Sequence changes in an antibody Fv against an archaeal ArsR-family regulator

The target is a transcriptional regulator of the ArsR family from Archaea, possibly one domain of it: MIHLPPSAKLVYRVIETDGAQTQKDLIQKTTLPSRTVRYAISRLREADIISERFHFIDARQSLYGLKVASDRGV
The binder is an antibody Fv, a heavy and a light variable domain, and the starting design reads: VH: QVQLQQSGPELVRPGVSVKISCKGSGYTFIFIYFHWVKQSHAKSLEWIGVFHLILEETNYNQKFKGRATMTVDKSSSTAYMELARLTSEDSAIYYCARSFYNGRNYFIIHYWGQGTSVTVSS VL: DIVLTQSPASLAVSLGQRATISCRASESLVKNNVNLLNWFQQKPGQPPKLLISAASNLASGVPARFIGSGSGTDFSLNIHPVEEDDTAMYFCQQNKGGKYTFGGGTKLEIK

Computed backbone of the complex, before any changes:
């Protein structure tokens, strides 16, 4: 069973509400310190809740979005 | 394959509480929402509320707030709904259901339990 | 709360004919260019089954004779041709915002 800290729940809420976000977006929107946001992202990734993709315009930035169900037909 | 198995039928007297369970199999963390839905005698469907598995938050239909309590035991993948102060109007079939994220910015209710019949008789 | 009004409440249709079920929402169901309106089928003695998501997307395993359409506040489910197996209750359902509502349901019978 995965236990998530409050910071990870806050980051999750932003991603669920606003869609895929960069780390910079998350720092701005949550007002958490950058190291706290990185930790939250790592915890959500370890729990298989979010996935990382390259930012289409700036490949040095990652986009973090909710993991999509692989269930066909829905 | 996701399956939701609900607890069996309940026959109770007015004024008591009932607690219904809903156990999932094939569970993954991407199935974030547990819903509870009432189906009354007239076949109408009425959403009771939802439990958010990640945020551990609930959102209730105002009609049921204060009487319905939804909880989840993550270690057993079991959701619970307790309905208090039952009257004959609560006689219904109660479903648990789960939604998942389809990648198009919304969640879809897709997996349903078999239903639990609750009969409140005086 | 968003109210969904289904019509008709009951419908009897001959084999091979067209059944049309409408759902009207009290406000627009559009969010991020997606209509957040789903259709469910419920056969006697069974839980509801997803037919259509996002107004028009056919769920896996659902025959192409089920066609969802509409946008904003006005939606319809068309079944053509109607088959014996289509005897069921049909519900529209919305999930815009944090609260979910269902239409009142439509009973489809095959004559």
């Amino acid at each position: 069973m995965i236990h998530l800290p409050p910071s990870a729940k806050l980051v999750y809420r932003v991603i669920e509400t606003d869609g895929a976000q960069t780390q910079k977006d998350l720092i701005q929107k949550t007002t958490l310190p950058s190291r706290t946001v990185r930790y939250a992202i790592s915890r959500l990734r370890e729990a298989d809740i979010i996935s990382e993709r390259f930012h289409f315009i700036d490949a040095r930035q990652s986009l973090y979005g909710l993991k999509v169900a692989s269930d066909r037909g829905v | 394959q996701v399956q939701l198995q609900q607890s069996g039928p309940e026959l109770v007297r007015p004024g008591v509480s009932v607690k219904i369970s809903c156990k999932g199999s094939g569970y993954t963390f991407i199935f974030i929402y547990f819903h509870w839905v009432k189906q009354s005698h007239a076949k109408s469907l009425e959403w009771i509320g939802v439990f958010h598995l990640i945020l551990e938050e609930t959102n209730y239909n105002q009609k049921f707030k204060g009487r319905a309590t939804m909880t989840v035991d993550k270690s057993s993948s079991t959701a619970y709904m307790e309905l208090a102060r039952l009257t004959s109007e609560d006689s219904a079939i109660y479903y648990c259901a789960r939604s998942f994220y389809n990648g198009r910015n919304y969640f879809i209710i897709h997996y349903w339990g078999q239903g639990t019949s609750v009969t409140v008789s005086s | 709360d968003i109210v969904l009004t289904q019509s008709p409440a009951s419908l009897a249709v001959s084999l091979g004919q067209r059944a049309t079920i409408s759902c009207r929402a009290s406000e627009s169901l559009v969010k991020n260019n997606v209509n957040l309106l789903n259709w469910f089928q419920q056969k006697p003695g069974q839980p509801p089954k997803l037919l259509i998501s996002a107004a028009s997307n056919l769920a896996s395993g659902v025959p192409a004779r089920f066609i969802g359409s509409g946008s904003g506040t006005d939606f319809s489910l068309n079944i053509h041709p109607v088959e014996e197996d289509d005897t069921a209750m049909y519900f529209c359902q919305q999930n815009k915002g944090g609260k979910y509502t269902f239409g009142g349901g439509t009973k489809l019978e095959i004559k």

Residues are numbered sequentially along each chain. Both the structures and the outcomes below are computed, not measured: the effect of each mutation is inferred from how favourably a structure prediction model judges the interface.

The site combines a helical face of the target (K9, Y12, R13, E16) with a strand and loop running from G65 to A69, and a patch around I2 and I49. It is greasy in places and charged in others. In the starting model the heavy chain makes nearly all the contacts. F29, I54 and L55 supply hydrophobic surface, E56 and E57 pair with target K9 and R13, Y33 and H52 hydrogen-bond to target E16, and Y101 and F107 lie against target L66.

The first design carries four heavy-chain mutations: F to M at position 29, I to F at 54, L to I at 55 and Y to R at 101. It is much less likely to bind, by the model, and the starting design remains the working design. No pose is trustworthy, so the new contacts cannot be read. The old Y101 lies against target L66 and V68, where a charged arginine probably fits poorly.

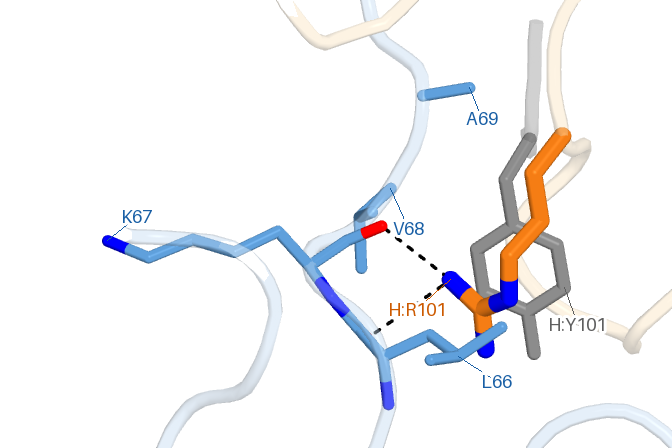
Close-up of Y to R at heavy position 101, with the old side chain gray, the new one orange and target residues L66, K67, V68 and A69 blue. These views use one predicted model apiece and draw its polar contacts as dashes; the text goes by what most predictions agree on, which may be fewer bonds.

The next design has I to L at heavy position 54, G to L at heavy 103, L to S at light 58 and S to D at light 60. It is a poorer predicted binder, so the starting design is kept. Heavy L54 still covers target Y12 and I49 and adds L4, and L103 gains V68, but heavy E56 loses its salt bridge with target K9. That lost charge pair may outweigh the added hydrophobic contact.

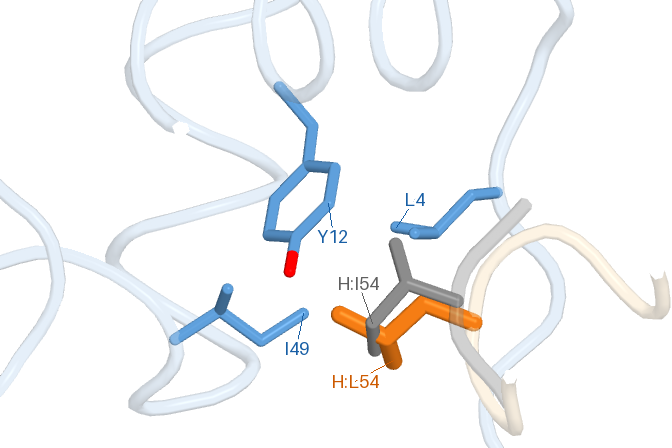
Close-up of I to L at heavy position 54, with target residues L4, Y12 and I49.

Another design combines I to A at heavy position 32, L to N at heavy 55, F to V at heavy 100 and S to T at light 60. It ranks far worse, and the starting design stands. The model finds no reliable pose. In the working design, heavy L55, in the second CDR loop, covers target K9, Y12 and R13; a polar asparagine probably gives up much of that hydrophobic contact.

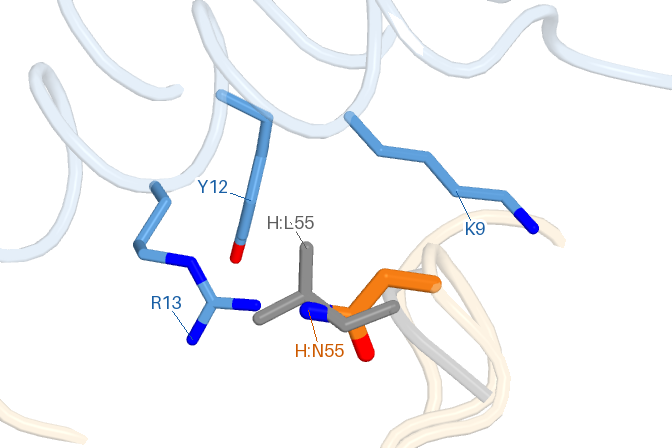
Close-up of L to N at heavy position 55, laid onto the earlier design's pose, with target residues K9, Y12 and R13.

Four heavy-chain mutations follow: Y to H at position 33, H to Y at 52, L to D at 55 and N to G at 102. Together they are predicted to be strongly harmful, and the working design is unchanged. The placement is again too uncertain to interpret. Aspartate could in principle attract target K9 and R13, but it cannot replace leucine's greasy surface, which may matter more here.

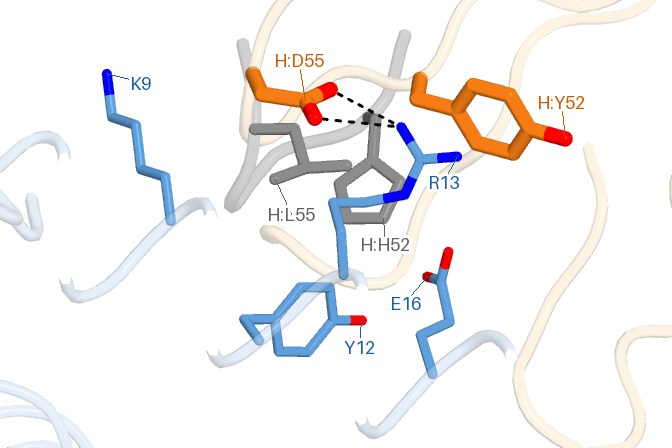
Close-up of L to D at heavy position 55 and H to Y at heavy position 52, with target residues K9, Y12, R13 and E16.

The design with I to T at position 32, Y to S at 101, N to T at 102 and F to I at 107, all in the heavy chain, is less likely to bind, by the model. The starting design is retained. The pose shifts: S101 leaves target L66 and V68 for E16, and I107 touches nothing steadily. The likely cost is lost aromatic surface over L66.

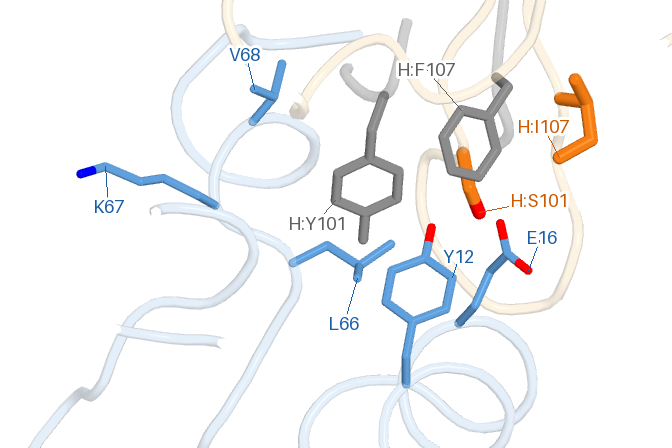
Close-up of Y to S at heavy position 101 and F to I at heavy position 107, with target residues Y12, E16, L66, K67 and V68.

Next come F to Y at heavy position 29, L to P at heavy 55, L to Q at light 58 and S to G at light 60. This design is a much poorer predicted binder, and the starting design still leads. No dependable pose emerges. Proline is smaller and more rigid than leucine, so it may disturb the loop as well as the contact with target K9, Y12 and R13.

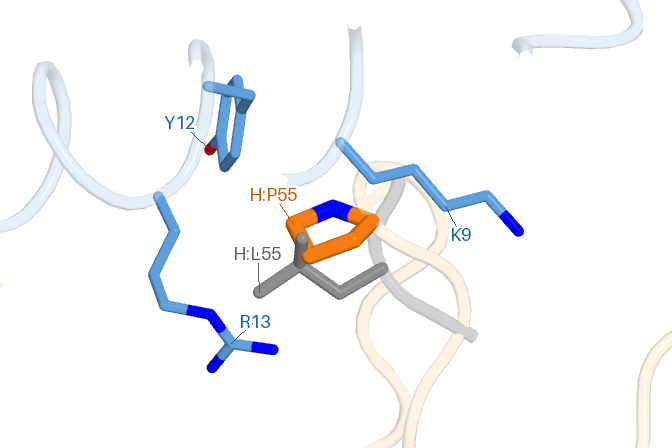
Close-up of L to P at heavy position 55, laid onto the earlier design's pose, with target residues K9, Y12 and R13.

The following design has F to R at heavy position 31, H to K at heavy 52, G to A at heavy 103 and N to R at light 32. It is more likely to bind, by the model, and becomes the working design. Heavy R31, formerly F31 with no steady contact, now forms a salt bridge with target D48, and K52 forms one with target E16. Light R32, where N32 touched nothing, hydrogen-bonds to the backbone of target T17 and D18. Opposite charges probably explain much of the gain, though the four mutations are not separated.

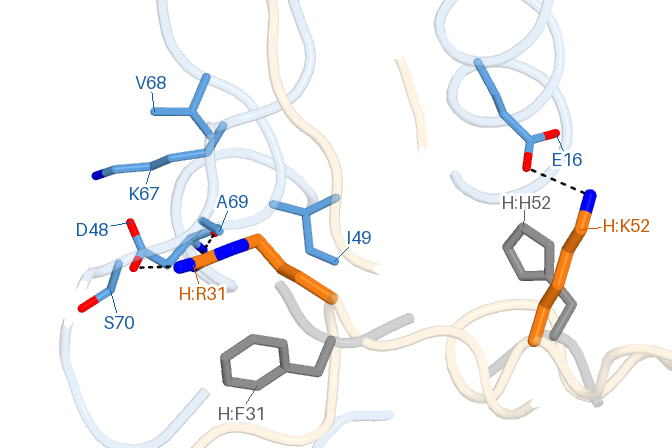
Close-up of F to R at heavy position 31 and H to K at heavy position 52, with target residues E16, D48, I49, K67, V68, A69 and S70.

On this new background, a design with Y to R at position 33, L to W at 55, A to I at 103 and Y to V at 106, all heavy, ranks worse and is not carried forward. R33 gains a salt bridge with target E16. W55 reaches target L4 and A8 but leaves R13, and the pose shifts. The larger ring may not fit the space that leucine fills.

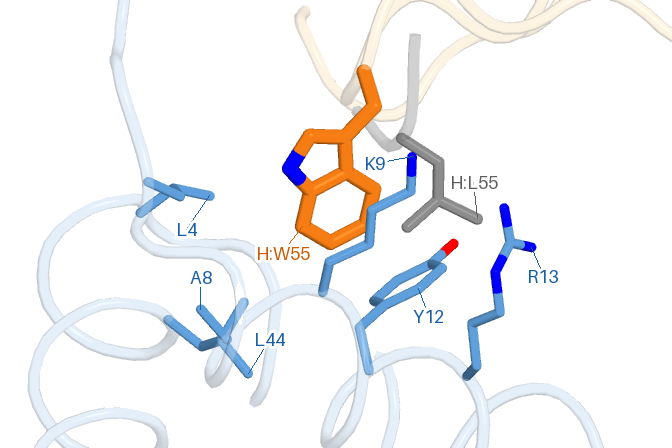
Close-up of L to W at heavy position 55, with target residues L4, A8, K9, Y12, R13 and L44.

The heavy-chain mutations Y to I at position 27, I to P at 30, Y to G at 33 and Y to S at 101 are together predicted to be very harmful, so the working design stays. I27 and P30 do touch target M1, I2 and I49. However, G33 and S101 lose their steady contacts, and the salt bridges from K52 and E56 disappear. Removing two large tyrosine side chains is a plausible cause.

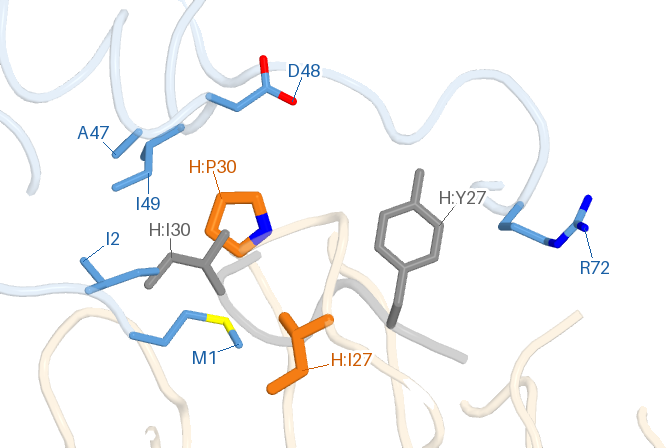
Close-up of I to P at heavy position 30 and Y to I at heavy position 27, with target residues M1, I2, A47, D48, I49 and R72.

With L to P at position 55, E to W at 56, Y to A at 101 and F to I at 107 in the heavy chain, the design is far less likely to bind, by the model. The working design holds, and no pose can be trusted. Among other losses, tryptophan has no negative charge with which to replace the E56 salt bridge to target K9.

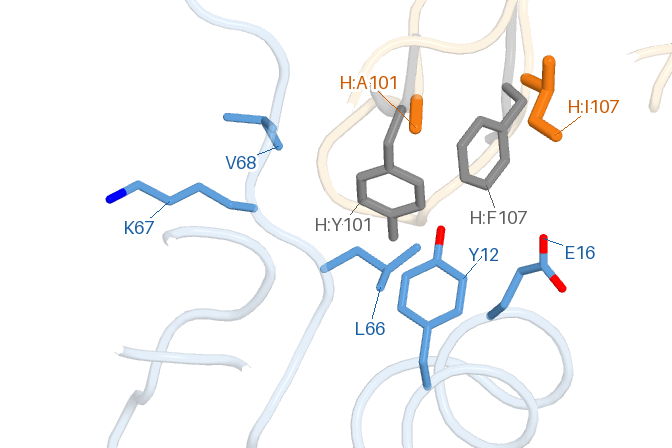
Close-up of Y to A at heavy position 101 and F to I at heavy position 107, laid onto the earlier design's pose, with target residues Y12, E16, L66, K67 and V68.

A design with Y to W at position 27, E to M at 57, Y to V at 101 and Y to L at 111, again all heavy, ranks far worse and is set aside. V101 keeps target L66 but loses V68 and A69, while heavy N105 gains the backbone of target I15. M57 barely meets R13; its lack of charge is a likely part of the cost.

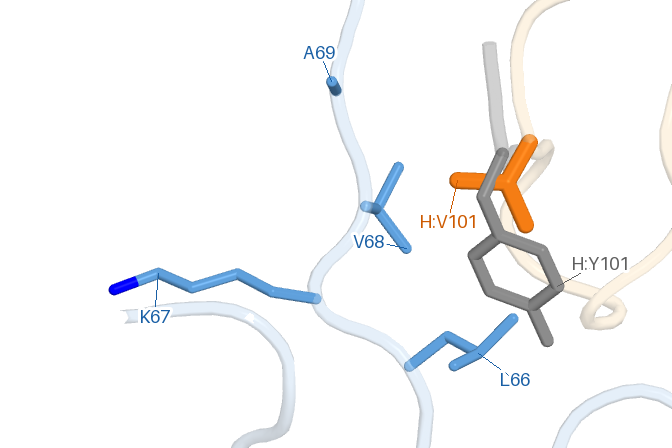
Close-up of Y to V at heavy position 101, with target residues L66, K67, V68 and A69.

Charge is altered at several positions by Y to D at heavy position 27, K to E at heavy 52, K to L at light 31 and R to Y at light 32. The design is a far poorer predicted binder, the working design is kept, and the pose is unreliable. Glutamate at heavy 52 would probably repel target E16, which K52 attracts.

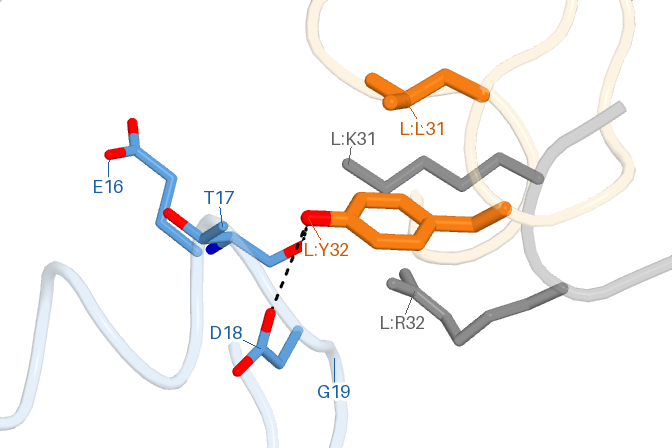
Close-up of R to Y at light position 32 and K to L at light position 31, with target residues E16, T17, D18 and G19.

The heavy-chain mutations Y to S at position 27, R to S at 31, F to L at 100 and Y to L at 111 give a design that is less likely to bind, by the model, and the working design remains. S31 only grazes target I49 and K67. Without arginine's charge, the salt bridge to target D48 is gone, a probable part of the loss.

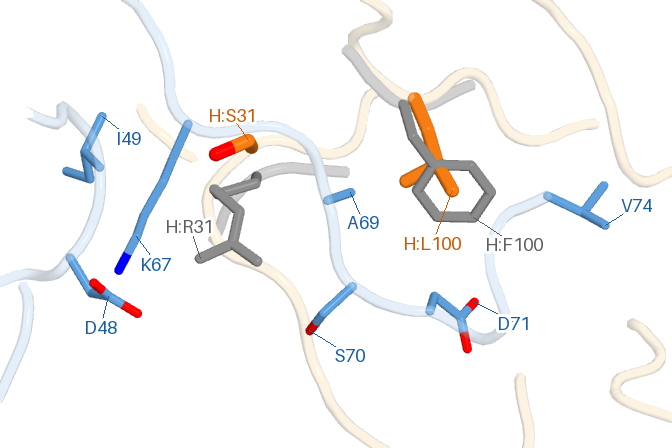
Close-up of R to S at heavy position 31 and F to L at heavy position 100, with target residues D48, I49, K67, A69, S70, D71 and V74.

Next, the heavy chain takes I to V at position 54, Y to V at 101, Y to F at 106 and F to R at 107. The design ranks far worse and is not adopted. V54 keeps target Y12 and I49, and V101 keeps L66. R107 trades its contact with L66 for a salt bridge to E16, while K52 loses its own bridge to that residue. Swapping aromatic surface for charge here may be costly.

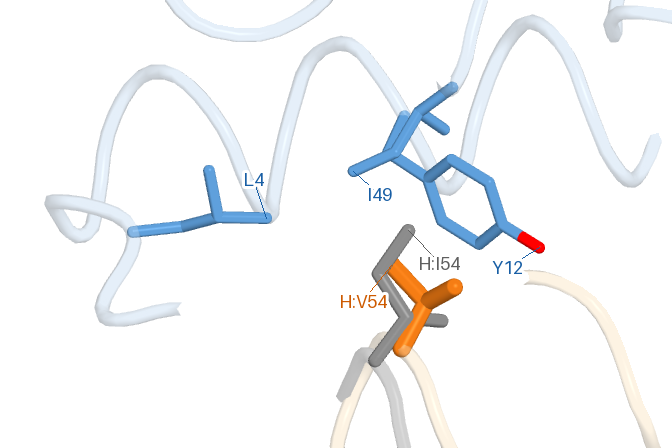
Close-up of I to V at heavy position 54, with target residues L4, Y12 and I49.

A design with I to V at heavy position 54, N to I at heavy 102, Y to F at heavy 106 and N to T at light 57 is a poorer predicted binder, and the working design is unchanged. V54 again holds target Y12 and I49 but not L4. The other positions make at most slight contact, so the contacts do not fully explain the result.

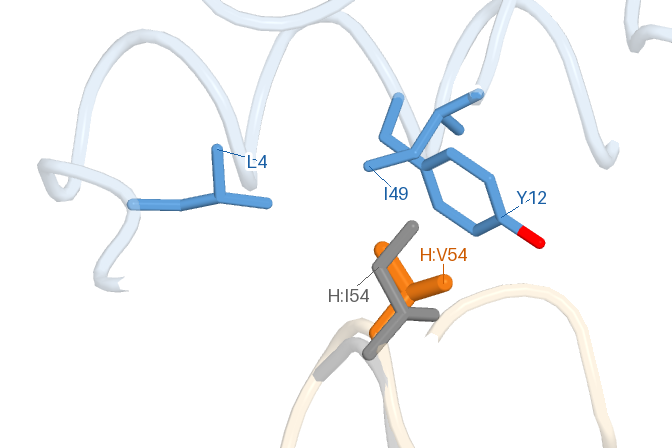
Close-up of I to V at heavy position 54, shown with target residues L4, Y12 and I49.

F to Y at position 100, Y to G at 101, Y to F at 106 and F to W at 107, all heavy, are jointly predicted to be very harmful. The working design stays in place. W107 keeps both target E16 and L66, but G101, with no side chain to offer, only brushes V68. The salt bridge from heavy E56 to target K9 is also lost.

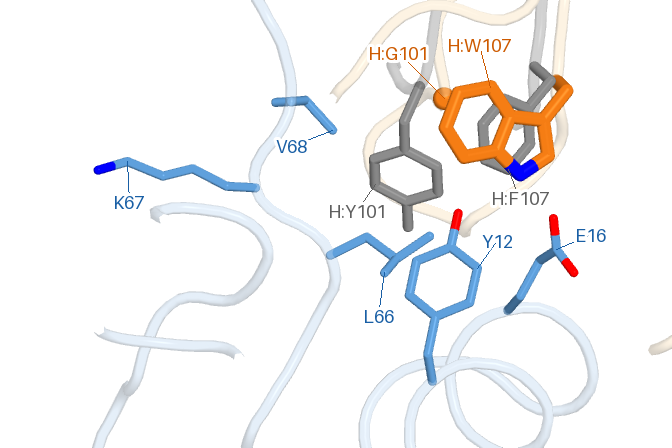
Close-up of F to W at heavy position 107 and Y to G at heavy position 101, with target residues Y12, E16, L66, K67 and V68.

The design with L to P at heavy position 55, F to Y at heavy 100, Y to W at heavy 101 and R to I at light 32 is much less likely to bind, by the model, so nothing is carried forward. Its pose is not dependable. Isoleucine at light 32 cannot make the side-chain hydrogen bonds that arginine makes to the backbone of target T17 and D18.

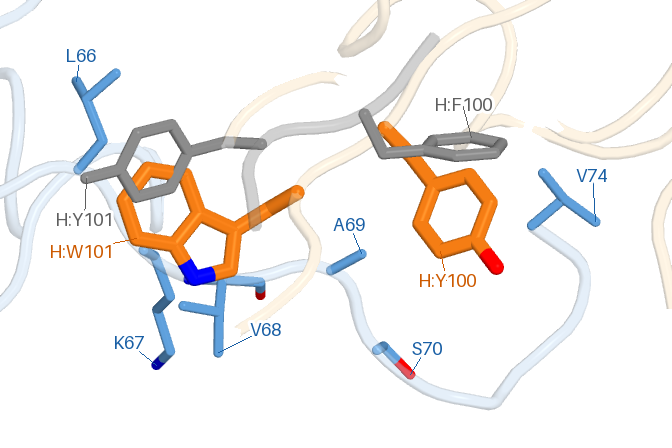
Close-up of Y to W at heavy position 101 and F to Y at heavy position 100, laid onto the earlier design's pose, with target residues L66, K67, V68, A69, S70 and V74.

Another heavy-chain set is L to P at position 53, I to V at 54, Y to V at 101 and I to T at 108. This design is a better predicted binder and becomes the working design. V54 keeps target Y12 and I49, and V101 keeps L66, while N105 hydrogen-bonds to the backbone of target I15 and L66. Positions 53 and 108 touch nothing steadily before or after. The smaller valines may let the N105 loop settle closer, but similar N105 contacts also occur in poorly ranked designs, so the cause stays open.

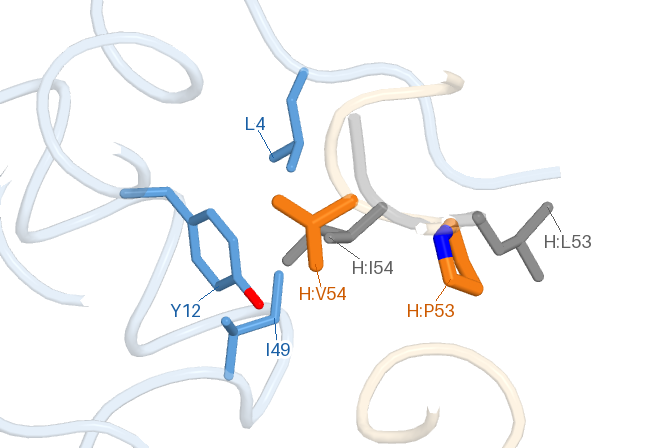
Close-up of I to V at heavy position 54 and L to P at heavy position 53, with target residues L4, Y12 and I49.

This is the best design overall, predicted to be far better than the starting one: VH: QVQLQQSGPELVRPGVSVKISCKGSGYTFIRIYFHWVKQSHAKSLEWIGVFKPVLEETNYNQKFKGRATMTVDKSSSTAYMELARLTSEDSAIYYCARSFVNARNYFTIHYWGQGTSVTVSS VL: DIVLTQSPASLAVSLGQRATISCRASESLVKRNVNLLNWFQQKPGQPPKLLISAASNLASGVPARFIGSGSGTDFSLNIHPVEEDDTAMYFCQQNKGGKYTFGGGTKLEIK

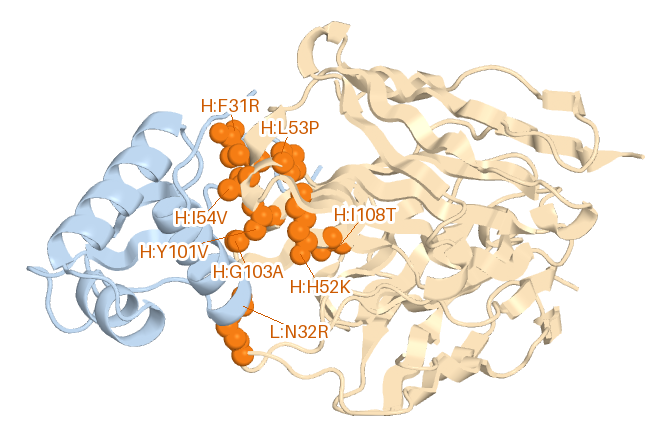
The whole final complex, with the target pale blue, the binder pale orange and the side chains that differ from the start shown as orange spheres.

What this target wants, as far as the predictions show, is a greasy centre ringed by matched charges. At heavy 55 they favor leucine, over target K9, Y12 and R13: every design that replaces it ranks worse, whether with isoleucine, asparagine, aspartate, proline or tryptophan, though always alongside other mutations. Heavy 54 suits a branched aliphatic residue against Y12 and I49; valine appears in the best design but also in two poorer ones. Heavy 107 favors phenylalanine near L66. At heavy 101, valine is acceptable in the right company, whereas serine, alanine, glycine and arginine appear only in designs that rank worse.

Around this centre, the predictions favor positive charge at heavy 31 and 52, facing target D48 and E16, and arginine at light 32, near T17 and D18. They favor glutamate at heavy 56 and 57, facing K9 and R13, and tyrosine at heavy 33, beside Y12 and E16. The things to avoid are losing these charges, placing proline at heavy 55 and stripping the large side chains from heavy 33 or 107. Because mutations were always tested in groups, these are preferences of the model rather than proven effects of single residues.